# Substitutions in a minibinder against a DUF4287 domain-containing protein

The target is a DUF4287 domain-containing protein.

Target sequence: MRTEAIENGTDRSWAEWLTFFDRIGAASLDHAALARAVEADGQVTGWWAQAVVIHYEQETGRRVEGQVTGGKFAANASKTVPGDLDEGLARWVALVSDDDAFGGVPLDAEPSSSATEKWRYWRCPLADGSRIQVTVSAKDGGKVVVAVQHDRLESAEDRDRWKAYWRERLTGL

Starting binder: SKEEEEELWALEFKARDFIEENYDPNSPEPPASKEAQEKVAAVVQFLSLPEDDKFESFDKMEEVLD

Predicted structure:
């Protein structure tokens, strides 16, 4: 049980943590404020403060089990391919250029691309309110990583389905 | 600006990828190194900030994740 790890690491029972959060008015505090309050209590390291807050958010439904960051869910998948940044972006664009939907979900707008010195980006919002960002970055040995982030997903089930979907699509790079 | 938003989104992805590789909410165990513990805590905190505060922290977080 994850609660046991928290209790062992912080030397405080979960019931005591819940009483603490109630006393500080946690329902009106965001993650960063909660973490600062736990750390300011002075009994745990900053690392354990973050772990305690994540667990609190999961238990209270502000964060879904397995989610480590605030907000909705994100599905991540990546593949390393040979070439430079422009070639990596071009491979991704070629893979998806004929699609008017992903996983049965229509595009909400035309995809856009952009670049910085170190990065290439491709972005596409979908009709269900989710969004896709693809980032191309350099890797040693004349390679690049094409990394897909599909975020603003509503559930862990959606994340798992989209992760499997993107892993399969990436095999075609 | 649109370029700043794109860079923030990419940094957020790197941060989320780092957390996925370095933190397991199902079995939280602090890394042995104090430096590594501080790095994980800083990245989690960054992802939790409002967008304006993320812009203020951008350069520092980029260094942390570099």
């Amino acid at each position: 049980m994850r609660t046991e790890a928290i209790e062992n690491g912080t030397d405080r029972s979960w019931a005591e943590w819940l009483t603490f959060f109630d006393r500080i008015g946690a329902a009106s505090l965001d993650h960063a404020a909660l973490a600062r309050a736990v750390e300011a209590d002075g009994q745990v390291t900053g690392w354990w403060a973050q772990a305690v807050v994540i667990h609190y958010e999961q238990e209270t439904g502000r964060r879904v089990e397995g989610q480590v960051t605030g907000g909705k869910f994100a599905a991540n998948a990546s593949k390393t391919v040979p070439g430079d940044l422009d070639e990596g972006l071009a491979r991704w664009v070629a893979l998806v250029s004929d699609d008017d939907a992903f996983g049965g979900v229509p595009l909400d707008a035309e995809p856009s691309s952009s670049a910085t010195e170190k990065w290439r980006y491709w972005r596409c919002p979908l009709a269900d309110g989710s969004r896709i960002q693809v980032t191309v970055s350099a890797k040693d040995g004349g390679k690049v990583v094409v990394a897909v982030q599909h975020d603003r997903l509503e559930s862990a089930e959606d994340r798992d389905r989209w992760k499997a979907y993107w892993r399969e699509r990436l095999t075609g790079l | 600006s649109k370029e700043e938003e794109e860079e923030l989104w990419a940094l957020e992805f790197k941060a989320r990828d780092f957390i996925e590789e370095n933190y397991d909410p199902n079995s939280p165990e602090p890394p042995a190194s104090k430096e590594a513990q501080e790095k994980v805590a800083a990245v989690v905190q960054f992802l939790s900030l409002p967008e304006d505060d993320k812009f203020e922290s951008f350069d520092k977080m980029e260094e942390v994740l570099d």

Every structure here, and every gain, loss or tie in binding, is computed rather than measured.

## The binder's first helix and the loop after it

Q: Binder Phe13, in the first helix, touches target Asn76, Ala147 and Gln149. Glu29 in the loop grazes target Trp47, against which Gln37 in the second helix rests. Do Phe13Asp, Glu29Leu and Gln37Met weaken binding?

A: Yes, predicted binding falls sharply from the start, and no reliable complex emerges. Burying a charge at position 13 may contribute.

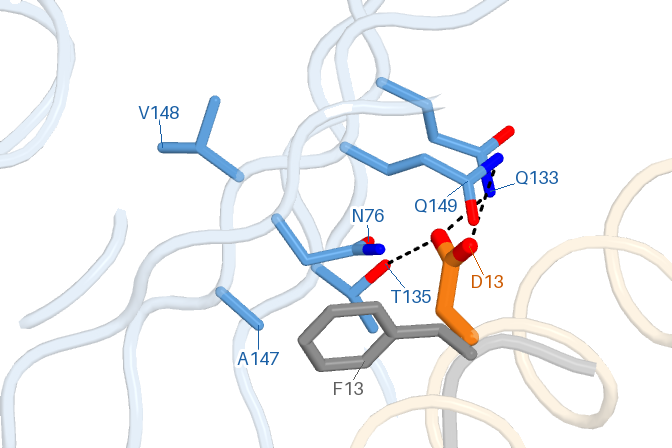
Phe13Asp near target Asn76, Ala147 and Gln149, with the old side chain gray, the new orange and target residues blue. Dashes in these pictures mark polar contacts in a single prediction; the description keeps to bonds found in a majority of the models.

Q: Binder Trp9 lies against target Arg123, Arg131 and Gln133, and Glu20 forms a salt bridge with target Lys163. Briefly, what is the expected effect of Trp9Phe with Glu20Asp?

A: Little change is expected. Phe9 meets target Gln133, Thr135 and Gln149, perhaps offsetting the bridge that the shorter Asp20 loses.

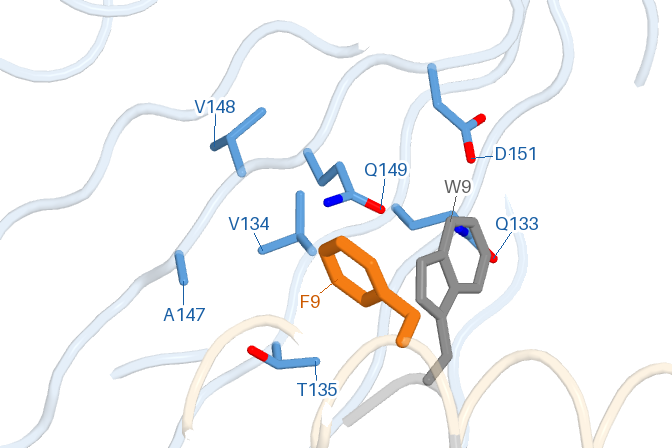
Trp9Phe near target Gln133, Thr135 and Gln149.

Q: Binder Tyr23, in the loop, nestles against target Trp47, Ala51 and Ile54, and Gln37 meets the same tryptophan. Consider Tyr23Ile with Gln37Ile. Do they raise, lower or preserve binding?

A: They greatly lower predicted binding, leaving the binder's placement uncertain. Isoleucine may be a poor replacement for the broad ring.

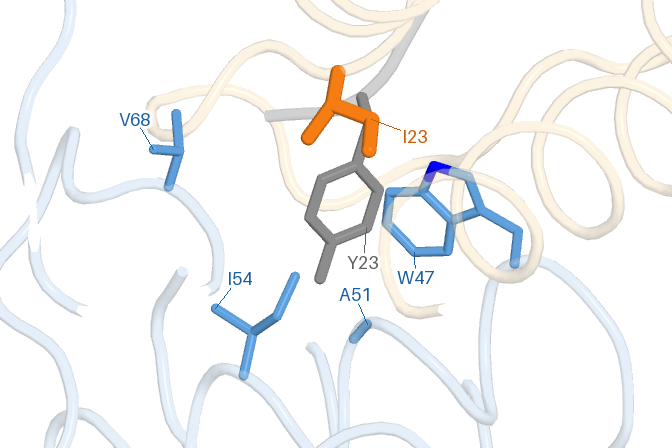
Tyr23Ile near target Trp47, Ala51 and Ile54.

Q: Binder Glu7 touches target Thr116, and Pro30 sits against target Trp47 and Trp48. Which way does binding move with Glu7Gln and Pro30Met?

A: Downward, in the prediction. Met30 still meets both tryptophans, while Gln7 only grazes target Thr116 and Tyr121. Looser contact or a floppier loop could be responsible.

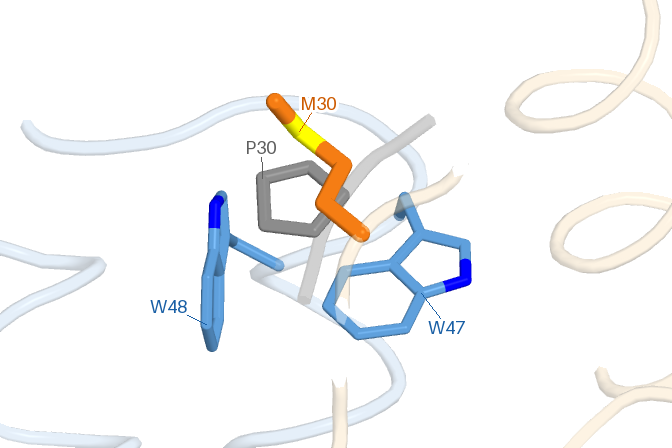
Pro30Met beside target Trp47 and Trp48.

Q: Binder Pro30 meets that tryptophan pair, and Leu47 in the second helix touches target Thr69. What is your best estimate for Pro30Trp with Leu47His?

A: Much weaker binding, by this estimate, with no dependable arrangement. The bulky ring may crowd the loop, or histidine may suit its site poorly.

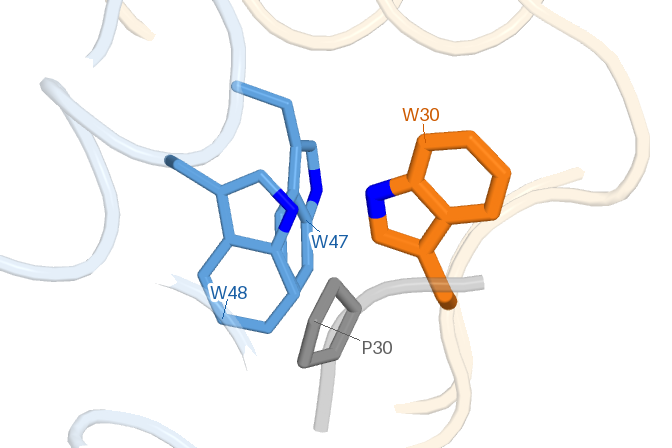
Pro30Trp beside target Trp47 and Trp48.

Q: Binder Glu6 hydrogen-bonds to target Ser114 and pairs with target Arg123, while Glu29 grazes target Trp47. How would a candidate carrying Glu6Arg and Glu29Gln fare?

A: It is predicted to match the best design so far. Arg6 brings like charge near target Arg123, but packing and a backbone hydrogen bond with target Tyr121 may compensate.

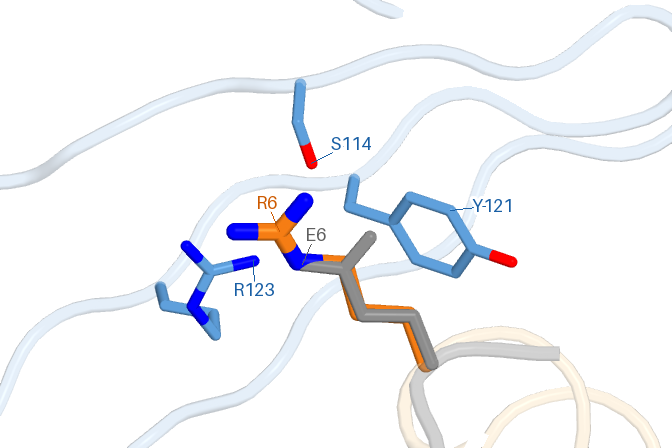
Glu6Arg near target Ser114, Tyr121 and Arg123.

Q: In the binder's first helix, Glu5 has no lasting partner and Ile19 touches target Val68. Do Glu5Trp and Ile19Leu weaken binding?

A: Yes, severely, in the prediction. Neither new residue holds a target contact, and the binder's loop loses contacts with target Arg2, Ala5 and Ala51. Isoleucine's shape may help seat that loop.

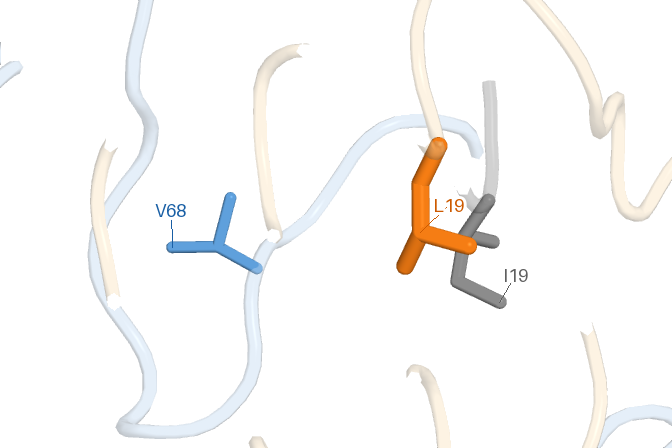
Ile19Leu near target Val68.

Q: Binder Glu6 engages target Ser114 and Arg123, and Ile19 meets target Val68. In short, what should Glu6Gln with Ile19Lys do?

A: Binding is expected to hold steady. Gln6 only skims the target, and Lys19 approaches the like-charged target Arg63. These contacts do not explain the tolerance, which casts doubt on Ile19 being essential.

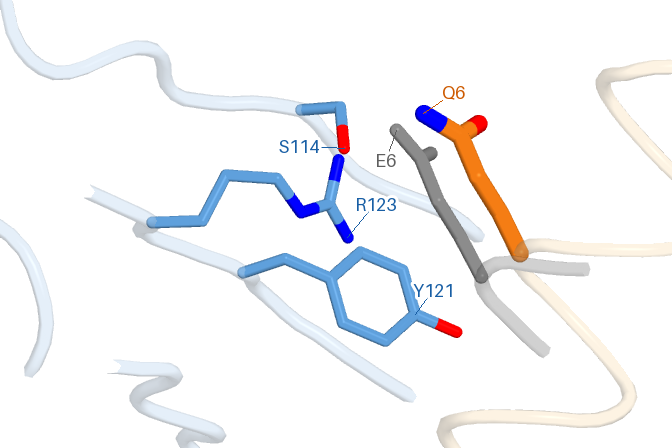
Glu6Gln near target Ser114, Tyr121 and Arg123.

## Around the target's Trp47 and Trp48

Q: Binder Tyr23 touches target Trp47, Ala51 and Ile54, Pro28 touches target Ala5, Trp47 and Trp48, and Gln45 hydrogen-bonds to target Ala32 and Gln50. Consider Tyr23Val, Pro28Ile and Gln45Met. Is binding raised, lowered or preserved?

A: Predicted binding is much lower, with no trustworthy complex. Losing the ring, the proline's rigidity or the hydrogen-bonding amide could each matter.

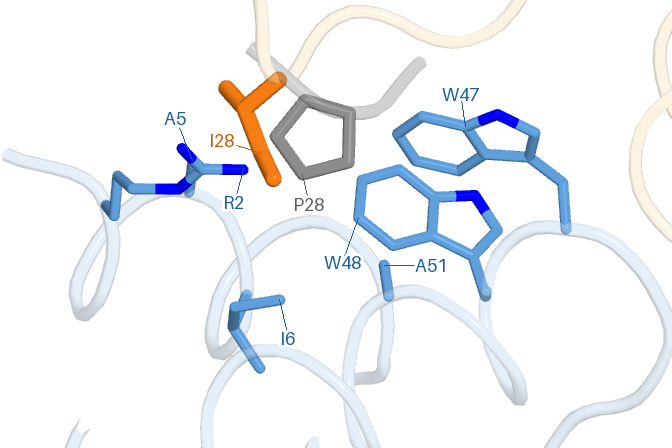
Pro28Ile near target Ala5, Trp47 and Trp48.

Q: Binder Pro28 and Gln37 both lean on target Trp47. Where does binding go with Pro28Trp and Gln37Leu?

A: Steeply downward, as modelled, and the binder cannot be placed reliably. Tryptophan may be too large for the proline's niche.

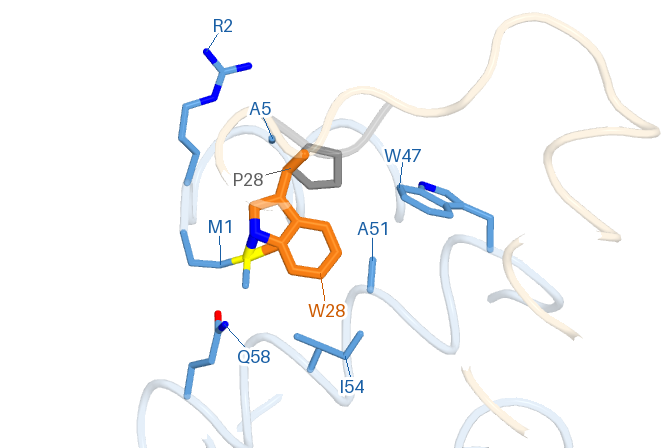
Pro28Trp near target Arg2, Ala5 and Trp47.

Q: Binder Tyr23 and Pro30 also border target Trp47. Would you estimate that Tyr23Thr with Pro30Gly strengthens, weakens or preserves binding?

A: It weakens binding greatly, by this estimate, leaving no convincing fit. Both substitutions remove nonpolar surface, and glycine probably loosens the loop.

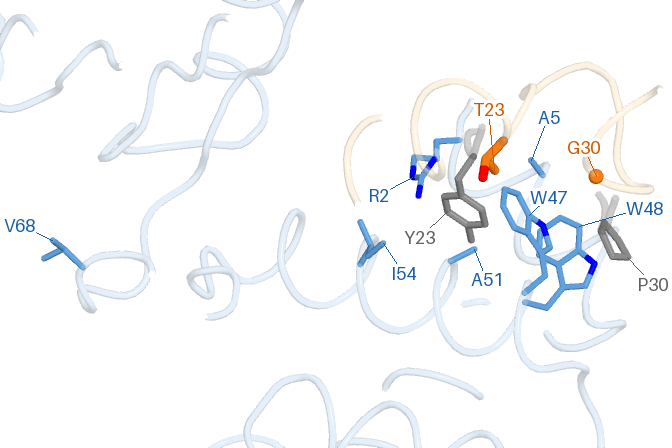
Tyr23Thr and Pro30Gly near target Trp47, Trp48, Ala51 and Ile54.

Q: Binder Lys14 rests on target Trp119, while Tyr23 and Pro28 meet target Trp47. Were the binder to carry Lys14Arg, Tyr23Ile and Pro28Leu, how would it fare?

A: Far worse than the best design so far, by prediction. Arg14 keeps the lysine's contact, but Ile23 disengages and Leu28 shifts to target Arg2, Ala5 and Ile6. Lost loop packing around the tryptophans is the likely cause.

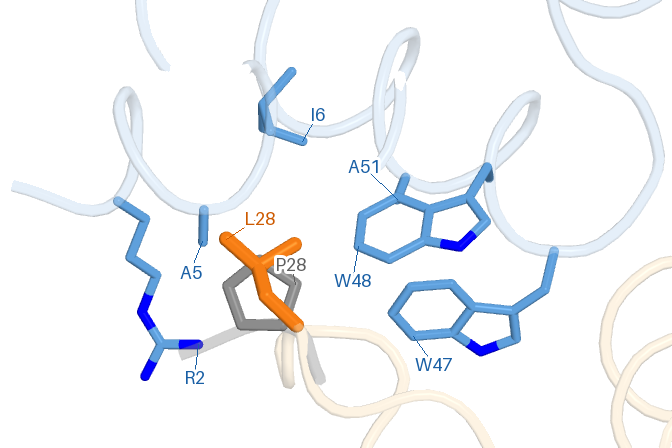
Pro28Leu near target Arg2, Ala5, Ile6 and Trp47.

## Across the target's strands and helices

Q: Binder Glu6 engages target Ser114 and Arg123, and Pro25 in the loop brushes target Arg2 and Gln58. Do Glu6Tyr and Pro25Gln weaken binding?

A: No, predicted binding looks unaffected. Tyr6 lies against target Arg123, and Gln25 hydrogen-bonds to target Gln58. The salt bridge at position 6 again seems dispensable.

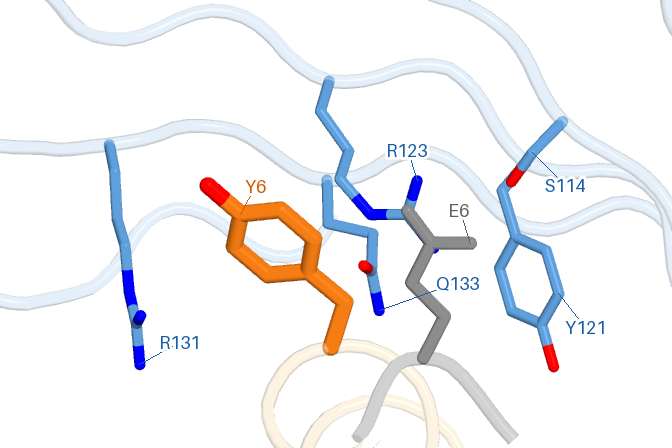
Glu6Tyr near target Ser114, Tyr121 and Arg123.

Q: Binder Ala10 touches target Trp119, Asp17 has no lasting partner, and Val44 in the second helix meets target Gln50. Briefly, what is expected of Ala10Gly, Asp17Ala and Val44Ile?

A: They are expected to enhance binding, and all three are carried forward. Ile44 reaches target Ile54 as well as Gln50, Gly10 grazes target Gln133, and Ala17 stays free. Isoleucine's extra nonpolar reach plausibly helps, though no candidate isolates it.

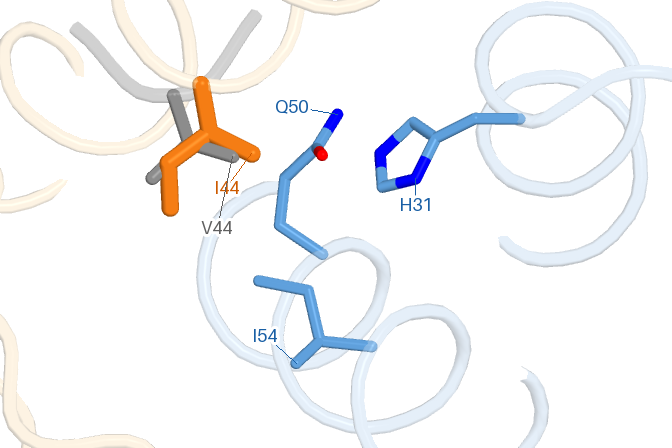
Val44Ile near target His31, Gln50 and Ile54.

Q: Binder Tyr23 still meets target Trp47, Ala51 and Ile54, and Lys54 in the third helix brushes target Thr69. Consider Tyr23Trp with Lys54Arg. Does binding rise, fall or hold?

A: It is predicted to fall. Trp23 misses target Ala51, binder Arg54 finds no partner, and Pro28 leaves target Ala5 and Trp47. The larger ring may displace the loop.

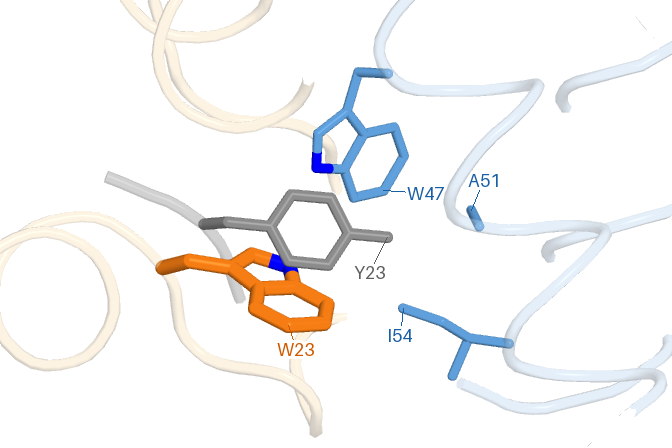
Tyr23Trp near target Trp47, Ala51 and Ile54.

Q: Binder Pro50, after the second helix, grazes target Asp30, and the terminal Asp66 forms a salt bridge with target Lys118. Which way does binding move with Pro50Asp and Asp66Ala?

A: Nowhere; the prediction stays about flat, and neither is kept. Both new residues lack lasting target contacts, suggesting that the terminal bridge adds little.

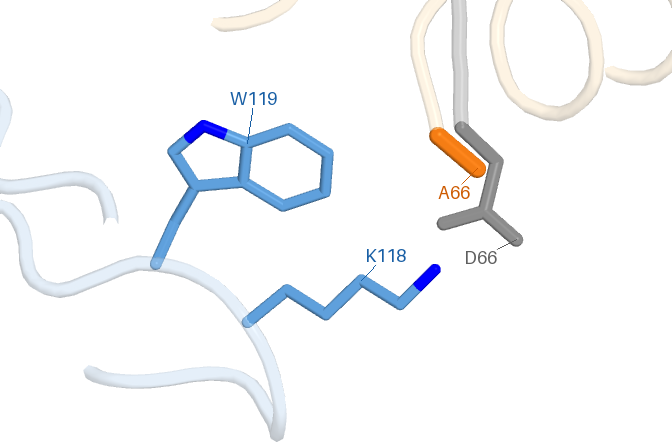
Asp66Ala near target Lys118 and Trp119.

Q: Binder Phe13 covers target strand residues Gln133, Thr135, Ala147, Val148 and Gln149, and Lys14 rests on target Trp119. What is your best estimate for Phe13Ile with Lys14Arg?

A: Stronger binding, by this estimate, and both are kept. Ile13 retains target Ala147 and Gln149. Arg14 touches target Val145 and hydrogen-bonds to the target's Ser137 and Ala138 backbone. Those bonds may help, but Arg14 lacked them in its earlier candidate, so they may depend on its neighbours.

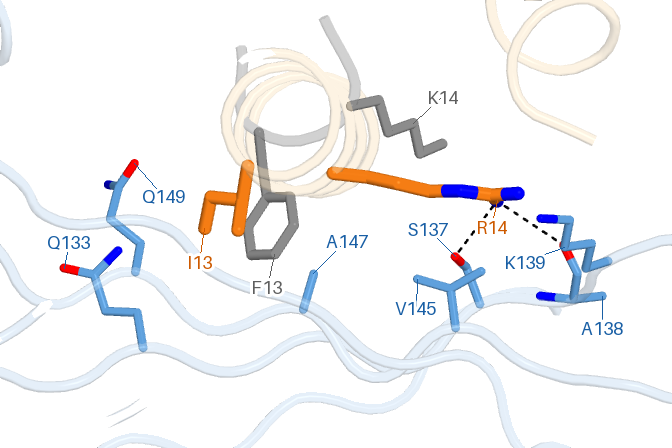
Phe13Ile and Lys14Arg near target Ser137, Ala138, Val145, Ala147 and Gln149.

Q: Binder Glu20 now touches target Asn76 and pairs with target Arg159 and Lys163, while Ile44 meets target Gln50 and Ile54. How would a candidate carrying Glu20Thr and Ile44Ser fare?

A: It is predicted to trail the best design so far. Thr20 loses the salt bridges, and Ser44 hydrogen-bonds to target Gln50 but misses target Ile54. Either shortened side chain could be responsible.

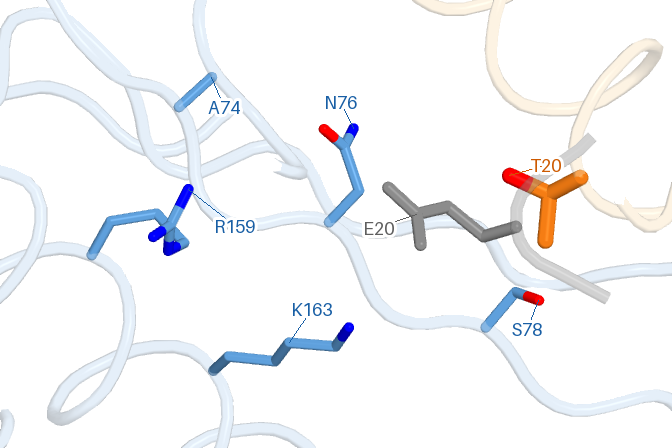
Glu20Thr near target Asn76, Arg159 and Lys163.

Q: Binder Tyr23 lies against target Trp47, Ala51 and Ile54, and Asp66 now sits beside the like-charged target Asp140. Do Tyr23Phe and Asp66Asn weaken binding?

A: No, they strengthen predicted binding, and both are kept. Phe23 preserves the ring's contacts, while Asn66 touches target Lys139 and hydrogen-bonds with target Asp140. Relieving repulsion may help, as may removing a hydroxyl from a nonpolar patch.

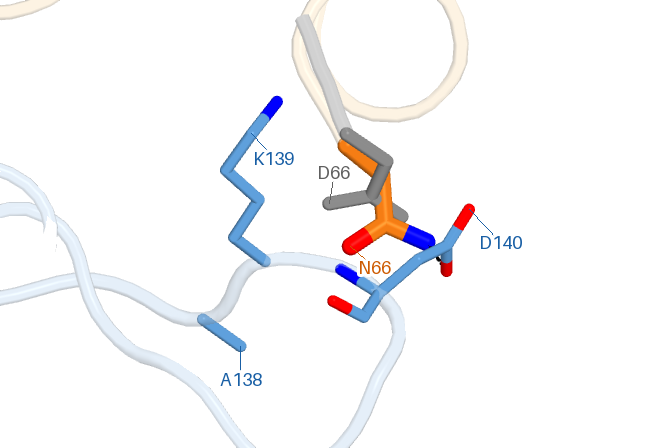
Asp66Asn near target Ala138, Lys139 and Asp140.

## The whole interface

The best design overall carries Ala10Gly, Phe13Ile, Lys14Arg, Asp17Ala, Tyr23Phe, Val44Ile and Asp66Asn. It is predicted to bind far better than the start, with a confidently modelled interface.

Final binder: SKEEEEELWGLEIRARAFIEENFDPNSPEPPASKEAQEKVAAVIQFLSLPEDDKFESFDKMEEVLN

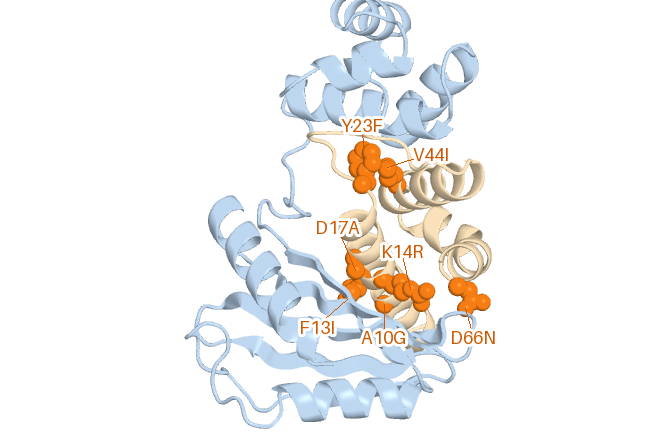
The final complex, with the target pale blue, the binder pale orange and substituted side chains as orange spheres.

The predictions favor a binder loop fitted around target Trp47 and Trp48, with phenylalanine or tyrosine at 23 and prolines at 28 and 30, supported by Gln37. Nearby, they favor nonpolar Ile44 reaching target Ile54. Along the binder's first helix, they favor a nonpolar residue at 13, a hydrogen-bonding arginine at 14 and an acidic residue at 20. A neutral amide at 66 appears to suit target Asp140, while binder position 6 tolerates varied chemistry.

They disfavor small branched residues or tryptophan at 23, replacing Pro28, Pro30 or Gln37, aspartate at 13 and serine at 44. Because substitutions always come in groups here, each single-position preference remains an inference.